# Nanobody designs against plasmid replication protein RepB

The target is plasmid replication protein RepB from Gammaproteobacteria, possibly a single domain of it.

Target sequence: MDKNAIKMLFDNGVVQAAEIIESPTKPMHWNIQFRLRNGSIEILEDSRGKGAKIYSKLDTAARAVNLIGFKSVSISMPTHMGQAIPKPEDFNLG

Starting nanobody, numbered sequentially along the chain: QVQLQESGGGLVQAGGSLRLSCAASGNISSIRSTGWYRQAPGKERELVASIFKFDIALYADSVKGRFTISRDNAKNTVYLQMNSLKPEDTAVYYCAAMTRPPDRGSTNFADSYDYWGQGTQVTVSS

Predicted complex (target, then binder):
């Protein structure tokens, strides 16, 4: 689902939550997914129809969520098998 | 404001089909979502299906795969195609319109629908 469709659903109260998850194919890269009121999960897609939008930086993903209108977002952290230990500022969304 | 006119209810045998229609009039440009709710005797009103812009549809789990909500923008009409009907689908079906966004943190999605039709009876006999 593209950003414009998600924004529309968010403005109408259809989106319950936004979640940032690690990309299943690229370590330390991020996808954004949304839980709708019906329980379904929608992945943020590239506007050019190229599949899931991939973010290389967590703060860029968090800003994208905030621009839609969310005041908070859940982040599913990778396991301790991740390569880099994030600095505290890498988790600051505000 | 917004006026909603339901039609298409009736008596049908189990396994049968019905199509409900909801024609909207008045300030139709203000409508954000149109939905179908139902209420059986002694039960609370429950969401059956709703449709938003970009044809995003939400369904109750009890009707997924059997019911389809659709919209004809030229006629300002929303349809509920009900297939494989069961006796437990027996209820009064209400068309409802949302013209204002819900408050964040709302605990009741139905409270966001501010215009309601009169209801149409659907009775599914065994």
């Amino acid at each position: 689902m593209d950003k414009n469709a998600i924004k529309m659903l968010f403005d109408n109260g259809v989106v319950q939550a936004a979640e940032i998850i690690e990309s299943p194919t690229k370590p330390m890269h991020w996808n954004i997914q949304f839980r709708l009121r019906n329980g379904s999960i929608e992945i943020l897609e590239d506007s050019r129809g190229k599949g899931a939008k991939i973010y290389s930086k967590l703060d860029t993903a968090a800003r994208a969520v905030n621009l839609i209108g969310f005041k908070s977002v859940s982040i599913s952290m990778p396991t301790h098998m991740g390569q880099a230990i994030p600095k505290p500022e890498d988790f600051n969304l505000g | 404001q917004v006026q909603l006119q339901e039609s298409g209810g009736g008596l049908v045998q189990a396994g049968g089909s019905l199509r409900l229609s909801c024609a909207a009039s008045g300030n139709i440009s203000s409508i954000r979502s149109t939905g179908w709710y139902r209420q059986a005797p002694g039960k609370e009103r429950e969401l059956v299906a709703s449709i938003f812009k970009f044809d995003i549809a939400l369904y109750a789990d009890s009707v997924k795969g059997r019911f389809t909500i659709s919209r004809d923008n030229a006629k300002n009409t929303v349809y509920l195609q009900m297939n494989s009907l069961k006796p437990e689908d027996t209820a009064v079906y209400y068309c409802a319109a949302m013209t204002r966004p819900p408050d964040r943190g709302s605990t009741n999605f139905a409270d966001s629908y501010d215009y309601w039709g009169q209801g149409t009876q659907v009775t599914v006999s065994s």

All structures and effects on binding described here come from computed models of the complex, and none is measured.

## 1. I56V, L58I and A110E

The first design changes binder I56 and L58 in CDR2 and A110 in CDR3. The starting nanobody has no reliable placement on the target, so these residues have no assignable contacts. Predicted affinity increases, and this design becomes the running best.

V56 rests against target helix residues A5, M8 and L9, while I58 meets target L9 and L36. E110 finds no consistent partner. Compact, β-branched side chains plausibly suit this hydrophobic patch, although no substitution is tested alone.

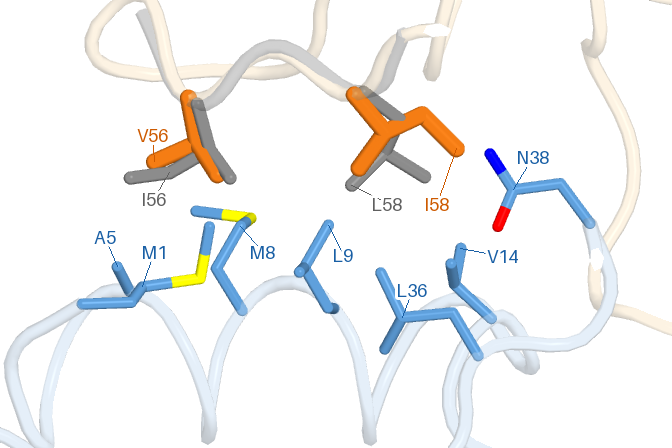
I56V and L58I near target A5, M8, L9 and L36, with the old binder overlaid on the new pose, old side chains gray, new ones orange and target residues blue. Dashes in these pictures mark polar contacts in a single prediction; the text counts only contacts that most of the models share.

## 2. F52L and S106E

Binder F52 in CDR2 lies against target L9, N12 and V14, and S106 in CDR3 makes a backbone hydrogen bond to target R37. The calculation strongly disfavors this pair of substitutions, and the nanobody no longer docks convincingly. Leucine may cover the patch less well than a flat ring, or glutamate may disturb CDR3.

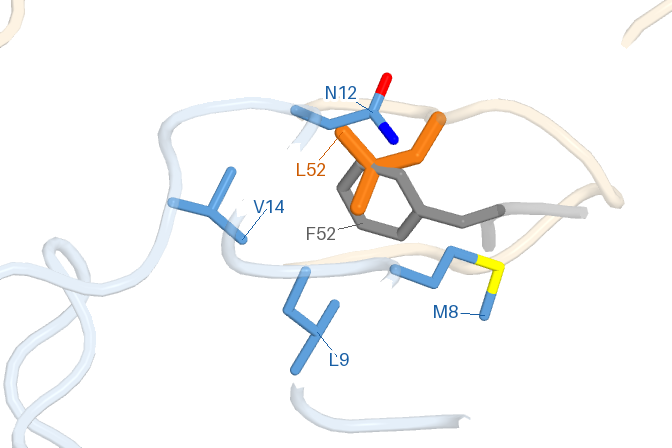
F52L with target M8, L9, N12 and V14.

## 3. Y59N and S112T

Binder Y59 in CDR2 forms a backbone hydrogen bond with target N38, while S112 in CDR3 only grazes target R37. Predicted affinity decreases, and the placement becomes uncertain. Asparagine could make the same backbone bond, so the contacts do not explain the loss.

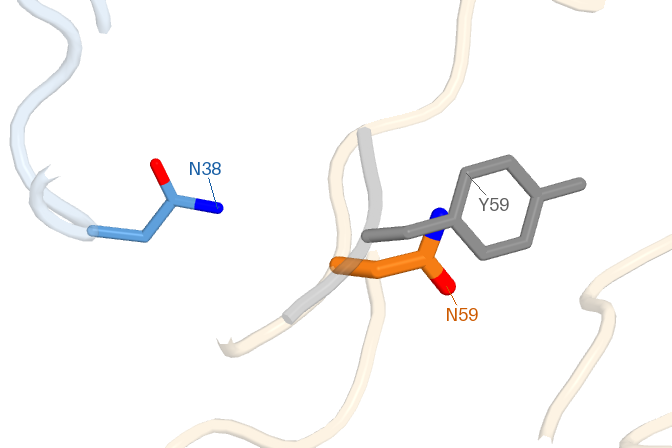
Y59N beside target N38.

## 4. V56Y, Y59L and T107S

These substitutions replace binder V56, which touches target A5, M8 and L9, along with Y59, bonded to target N38, and T107, at the fringe of target R37. The design is heavily disfavored by the calculation, with no dependable binding mode. Tyrosine may be too large for valine's place against the helix, though the other changes could contribute.

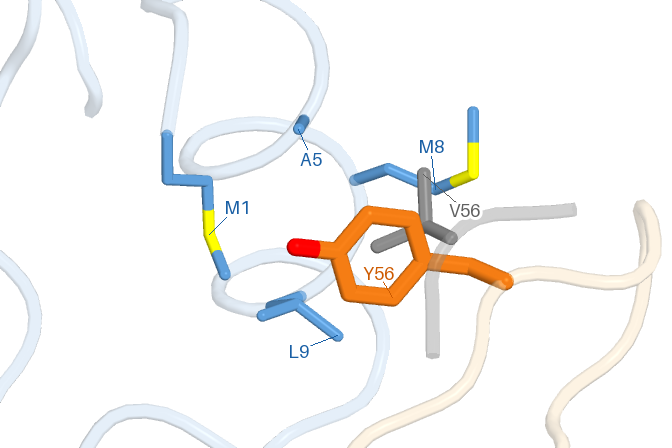
V56Y with target M1, A5, M8 and L9.

## 5. I58M and F109R

Binder I58 contacts target L9 and L36, and F109 in CDR3 lies against target V14 and R37. Predicted affinity falls sharply, and the model cannot settle on a complex. Arginine would bring a positive charge beside target R37 and a nonpolar valine, while flexible methionine may fit less snugly than isoleucine.

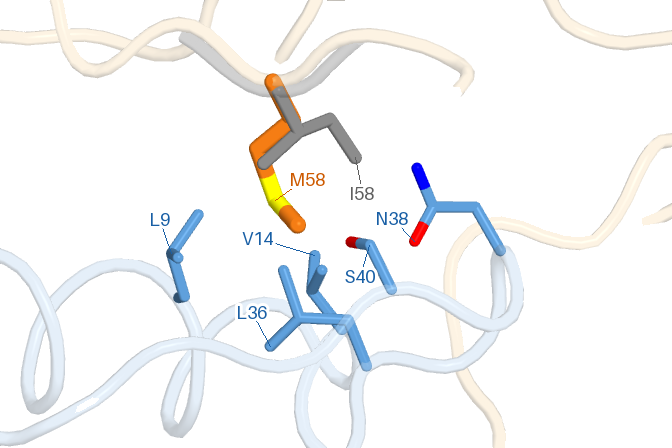
I58M overlaid on the earlier pose, near target L9, V14 and L36.

## 6. P102A and N108Q

Both positions are in CDR3, where binder P102 leans on target N12 and G13, and N108 brushes target R37. The result is a large decrease in predicted affinity, without a credible placement. Proline restricts the backbone, so its removal may loosen the loop near the end of the target helix. The effect of glutamine cannot be separated.

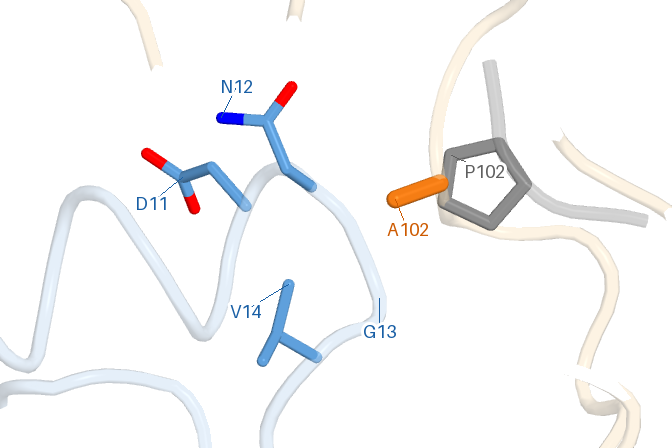
P102A overlaid on the earlier pose, with target D11, N12, G13 and V14.

## 7. S33A and P101S

Neither binder S33 in CDR1 nor P101 in CDR3 touches the target consistently. The calculation favors this design, and both substitutions join the running best. A33 and S101 also stay clear of the target, so direct contacts cannot account for the gain. A change in loop shape is one possibility.

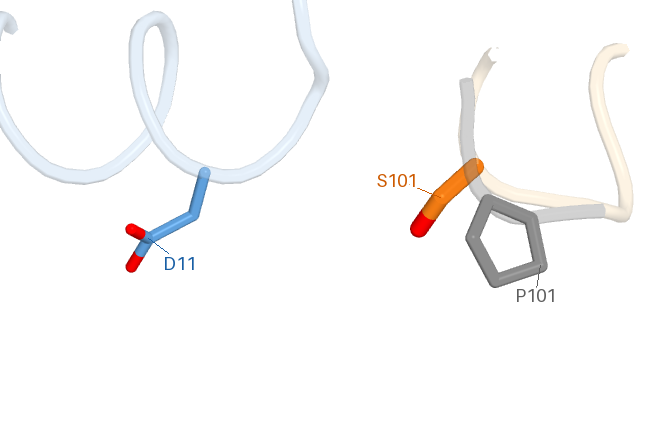
P101S near target D11.

## 8. F52W, A57V and F109M

Binder F52 covers target L9, N12 and V14, A57 in CDR2 just reaches target M1, and F109 meets target V14 and R37. Predicted affinity drops steeply, and no clear docking arrangement remains. All the replacements are hydrophobic, which suggests that shape matters too: tryptophan is bulkier than phenylalanine, and methionine lacks its flat face.

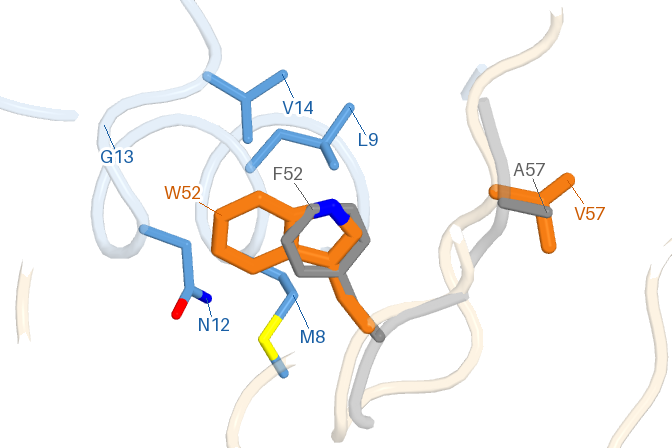
F52W and A57V overlaid on the earlier pose, with target M8, L9, N12 and V14.

## 9. R32H and A57P

Binder R32 in CDR1 hydrogen-bonds to target N12, and A57 makes slight contact with target M1. This combination is strongly disfavored by the calculation and cannot be placed reliably. Histidine has a shorter reach than arginine, but the cost may lie with proline, which constrains the backbone between the contacting binder residues V56 and I58.

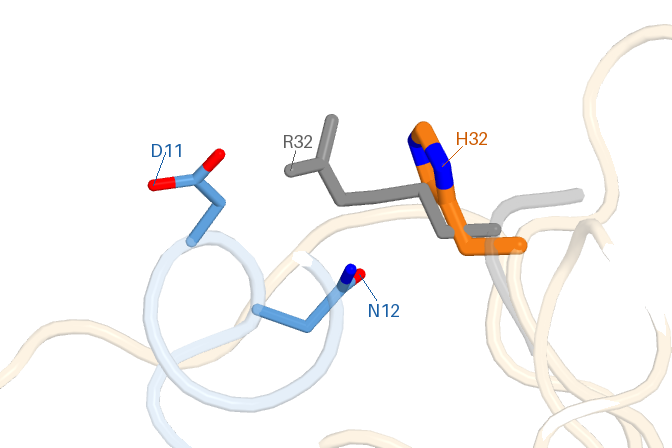
R32H with target D11 and N12.

## 10. V56I, I58L and Y59V

This design restores the starting residues at binder positions 56 and 58 and replaces Y59. In the running best, V56 and I58 span target A5, M8, L9 and L36, and Y59 bonds to target N38. Predicted affinity decreases greatly, and the complex becomes ill-defined. That fits a preference for the valine and isoleucine pair, although Y59V clouds the comparison.

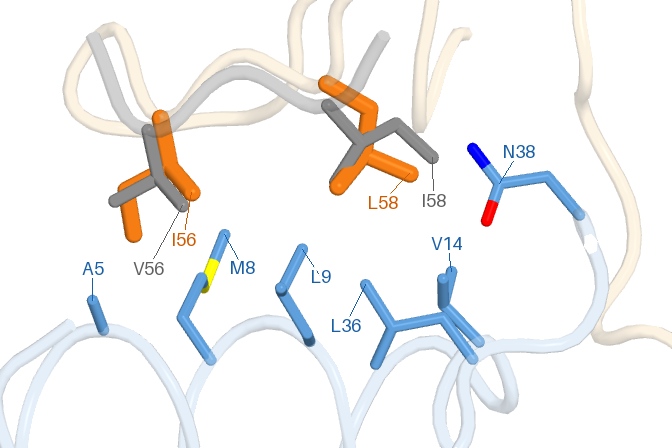
V56I and I58L with target A5, M8, L9 and L36.

## 11. R32H and S106V

Binder R32 hydrogen-bonds to target N12, and S106 has its backbone bond to target R37. The calculation disfavors the design by a wide margin and finds no trustworthy placement. A branched valine could distort CDR3, but this pairing does not reveal which substitution is responsible.

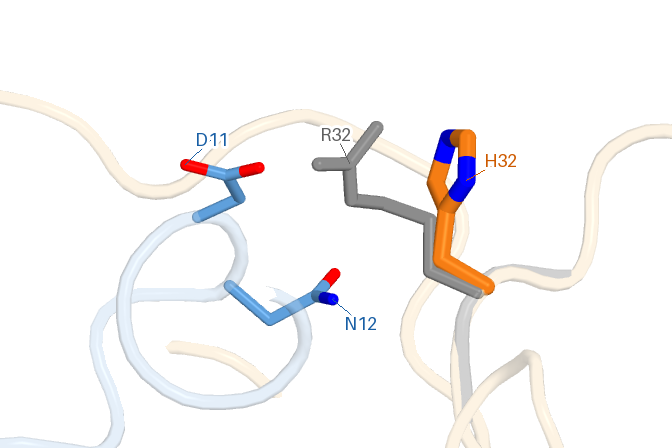
R32H overlaid on the earlier pose, beside target D11 and N12.

## 12. Y59W, S106Y and F109Y

Each substitution enlarges a binder residue facing the same target loop: Y59 bonds to target N38, S106 bonds to target R37, and F109 touches target V14 and R37. A steep decrease in predicted affinity follows, and docking becomes unreliable. The added bulk may crowd the loop, and the hydroxyl of Y109 may be poorly accommodated near target V14.

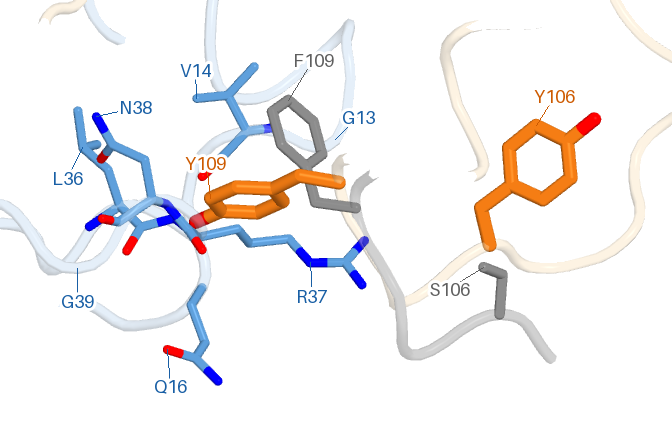
F109Y and S106Y overlaid on the earlier pose, with target V14, R37 and N38.

## 13. T107F and F109V

Binder T107 skims target R37, while F109 contacts both target V14 and R37. The design is disfavored by the calculation, though it still docks. F107 makes only marginal contact with target R37, and V109 keeps that partner but loses target V14. Valine is probably too short to bridge them, and the new ring at 107 does not compensate.

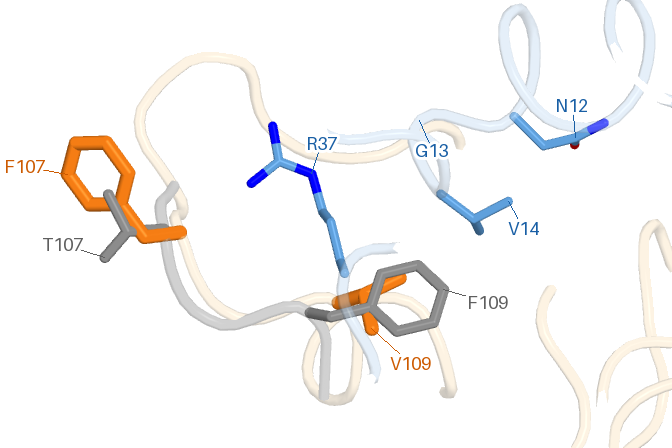
F109V and T107F with target N12, G13, V14 and R37.

## 14. F54Q and Y59I

In CDR2, binder F54 rests on target M8, and Y59 makes its backbone bond to target N38. Predicted affinity decreases. The nanobody adopts a different pose, with Q54 against target M1 and E42 and no lasting contact for I59. Exchanging a ring for a polar amide may weaken the hold on the helix, though either change could drive the shift.

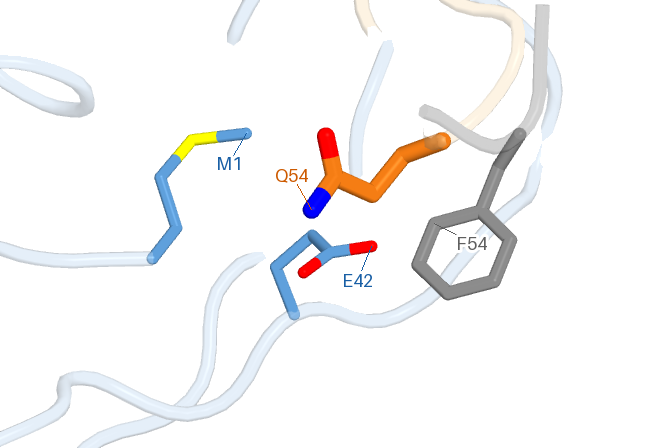
F54Q with target M1 and E42, the old binder overlaid on the new pose.

## 15. F52Y, T107S and N108H

Binder F52 sits against target L9, N12 and V14, whereas T107 and N108 lightly touch target R37. The calculation strongly disfavors these substitutions and leaves the binding mode unresolved. Burying a tyrosine hydroxyl could be costly. Leucine, tryptophan and tyrosine at 52 all appear in disfavored designs, suggesting a close fit for phenylalanine, although each comes with other changes.

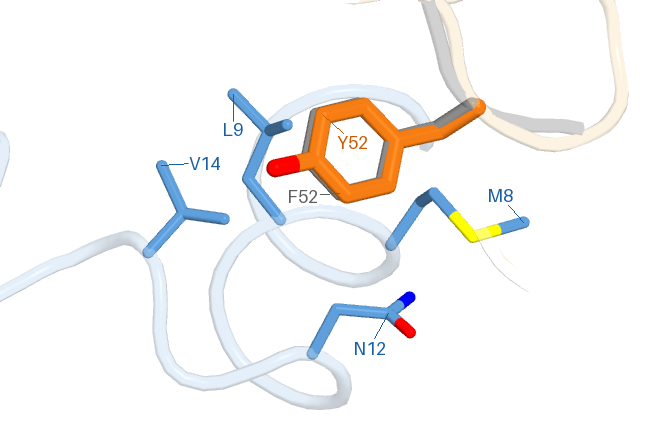
F52Y with target M8, L9, N12 and V14.

## 16. R32H and D55G

Binder R32 hydrogen-bonds to target N12, and D55 in CDR2 has no consistent partner. Predicted affinity increases, and the running best takes on both substitutions.

Neither H32 nor G55 holds a steady contact, but the interface adjusts elsewhere. Binder F54 gains target L9 and N12, and framework residue D61 hydrogen-bonds to the backbone of target I41. Binder F52 and P102 lose target N12, and binder K53 loses target M8.

Glycine may let the CDR2 turn seat F54 more fully against the helix. The arginine bond is evidently dispensable here, which casts suspicion on A57P and S106V in designs 9 and 11.

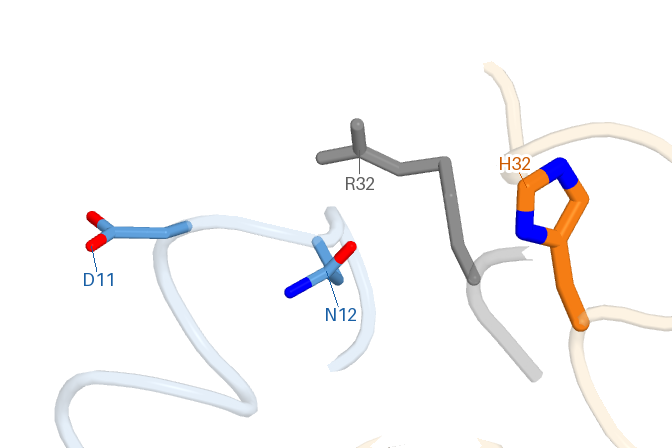
R32H near target D11 and N12.

## 17. A57P and S106V

In the new running best, binder A57 grazes target M1 and S106 has no regular target contact. Predicted affinity falls markedly, and the model loses a definite placement. With so little direct contact at stake, altered loop conformation is a likelier cause, consistent with the earlier designs carrying either substitution.

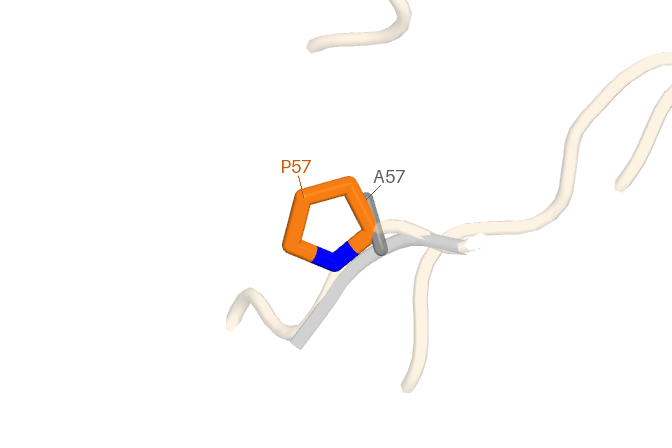
A57P overlaid on the earlier pose, with no target residue close enough to be drawn.

## 18. R104N and F109Q

Binder R104 in CDR3 hydrogen-bonds to the backbone of target F10 and D11 and lies against target G13. Binder F109 touches target V14, R37 and N38. The pair is heavily disfavored by the calculation, with no convincing complex. Asparagine probably cannot reach the carbonyls at the helix end, and glutamine gives up the ring's nonpolar surface.

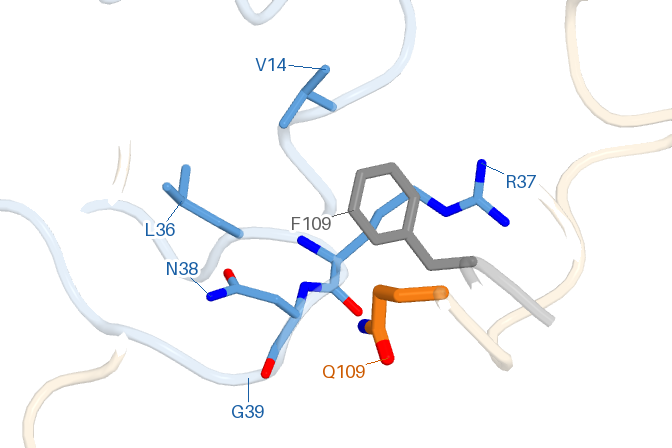
F109Q overlaid on the earlier pose, with target V14, R37 and N38.

## 19. V56I, I58L and S106V

Binder V56 contacts target M1, A5, M8 and L9, I58 contacts target L9 and L36, and S106 has no stable partner. The design shows a large decrease in predicted affinity and no secure placement. Restoring the starting CDR2 pair again coincides with a loss, this time with Y59 intact. S106V appears only in disfavored designs, however, so the cause remains ambiguous.

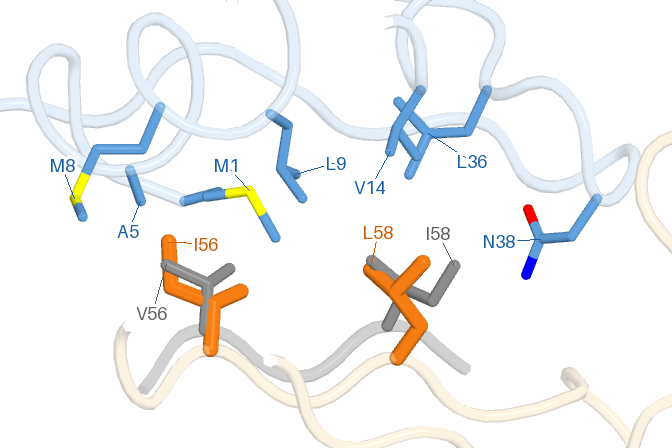
V56I and I58L with target M1, A5, M8, L9 and L36.

## The resulting nanobody

Design 16 is the best overall, carrying R32H, S33A, D55G, I56V, L58I, P101S and A110E. The calculation favors it far above the starting nanobody, although confidence in its interface is only moderate.

Final sequence: QVQLQESGGGLVQAGGSLRLSCAASGNISSIHATGWYRQAPGKERELVASIFKFGVAIYADSVKGRFTISRDNAKNTVYLQMNSLKPEDTAVYYCAAMTRSPDRGSTNFEDSYDYWGQGTQVTVSS

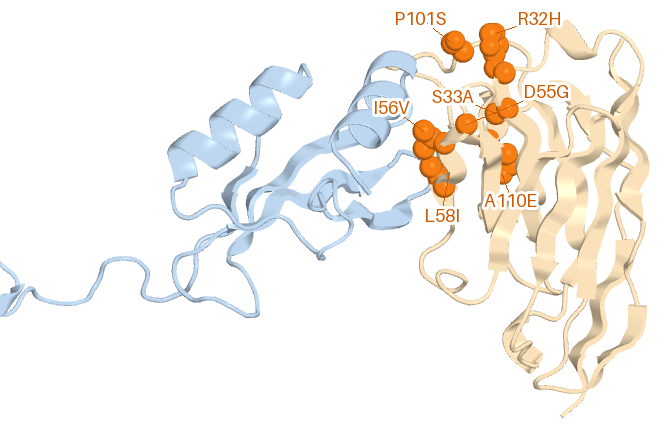
The whole final complex, with the target pale blue, the binder pale orange and side chains that differ from the start as orange spheres.

## What the predictions favor against RepB

The predictions favor a hydrophobic CDR2 surface centered on target L9. Binder F52 covers target L9 and V14, and F54 covers target M8, L9 and N12. Compact V56 fits against target M1, A5, M8 and L9, while I58 bridges target L9 and L36.

In CDR3, the models favor phenylalanine at 109, spanning target V14, R37 and N38, and a long hydrogen-bond donor, R104, reaching the backbone of target F10 and D11. Binder D103 and T107 make backbone hydrogen bonds to target R37.

A polar edge completes the modelled site. Binder Y59 makes a backbone hydrogen bond to target S40, framework D61 and K64 bond to the backbone of target I41, and K64 forms a salt bridge with target E42. Framework L47 adds contact with target N38.

The calculations argue against replacing binder F52, F54, Y59, R104 or F109, enlarging V56, changing I58, putting proline at 57 or adding bulk at 106. They favor keeping P102, along with the accepted H32, A33, G55, S101 and E110, which lack steady target contacts. Because every design combines substitutions, these preferences for individual positions remain inferences.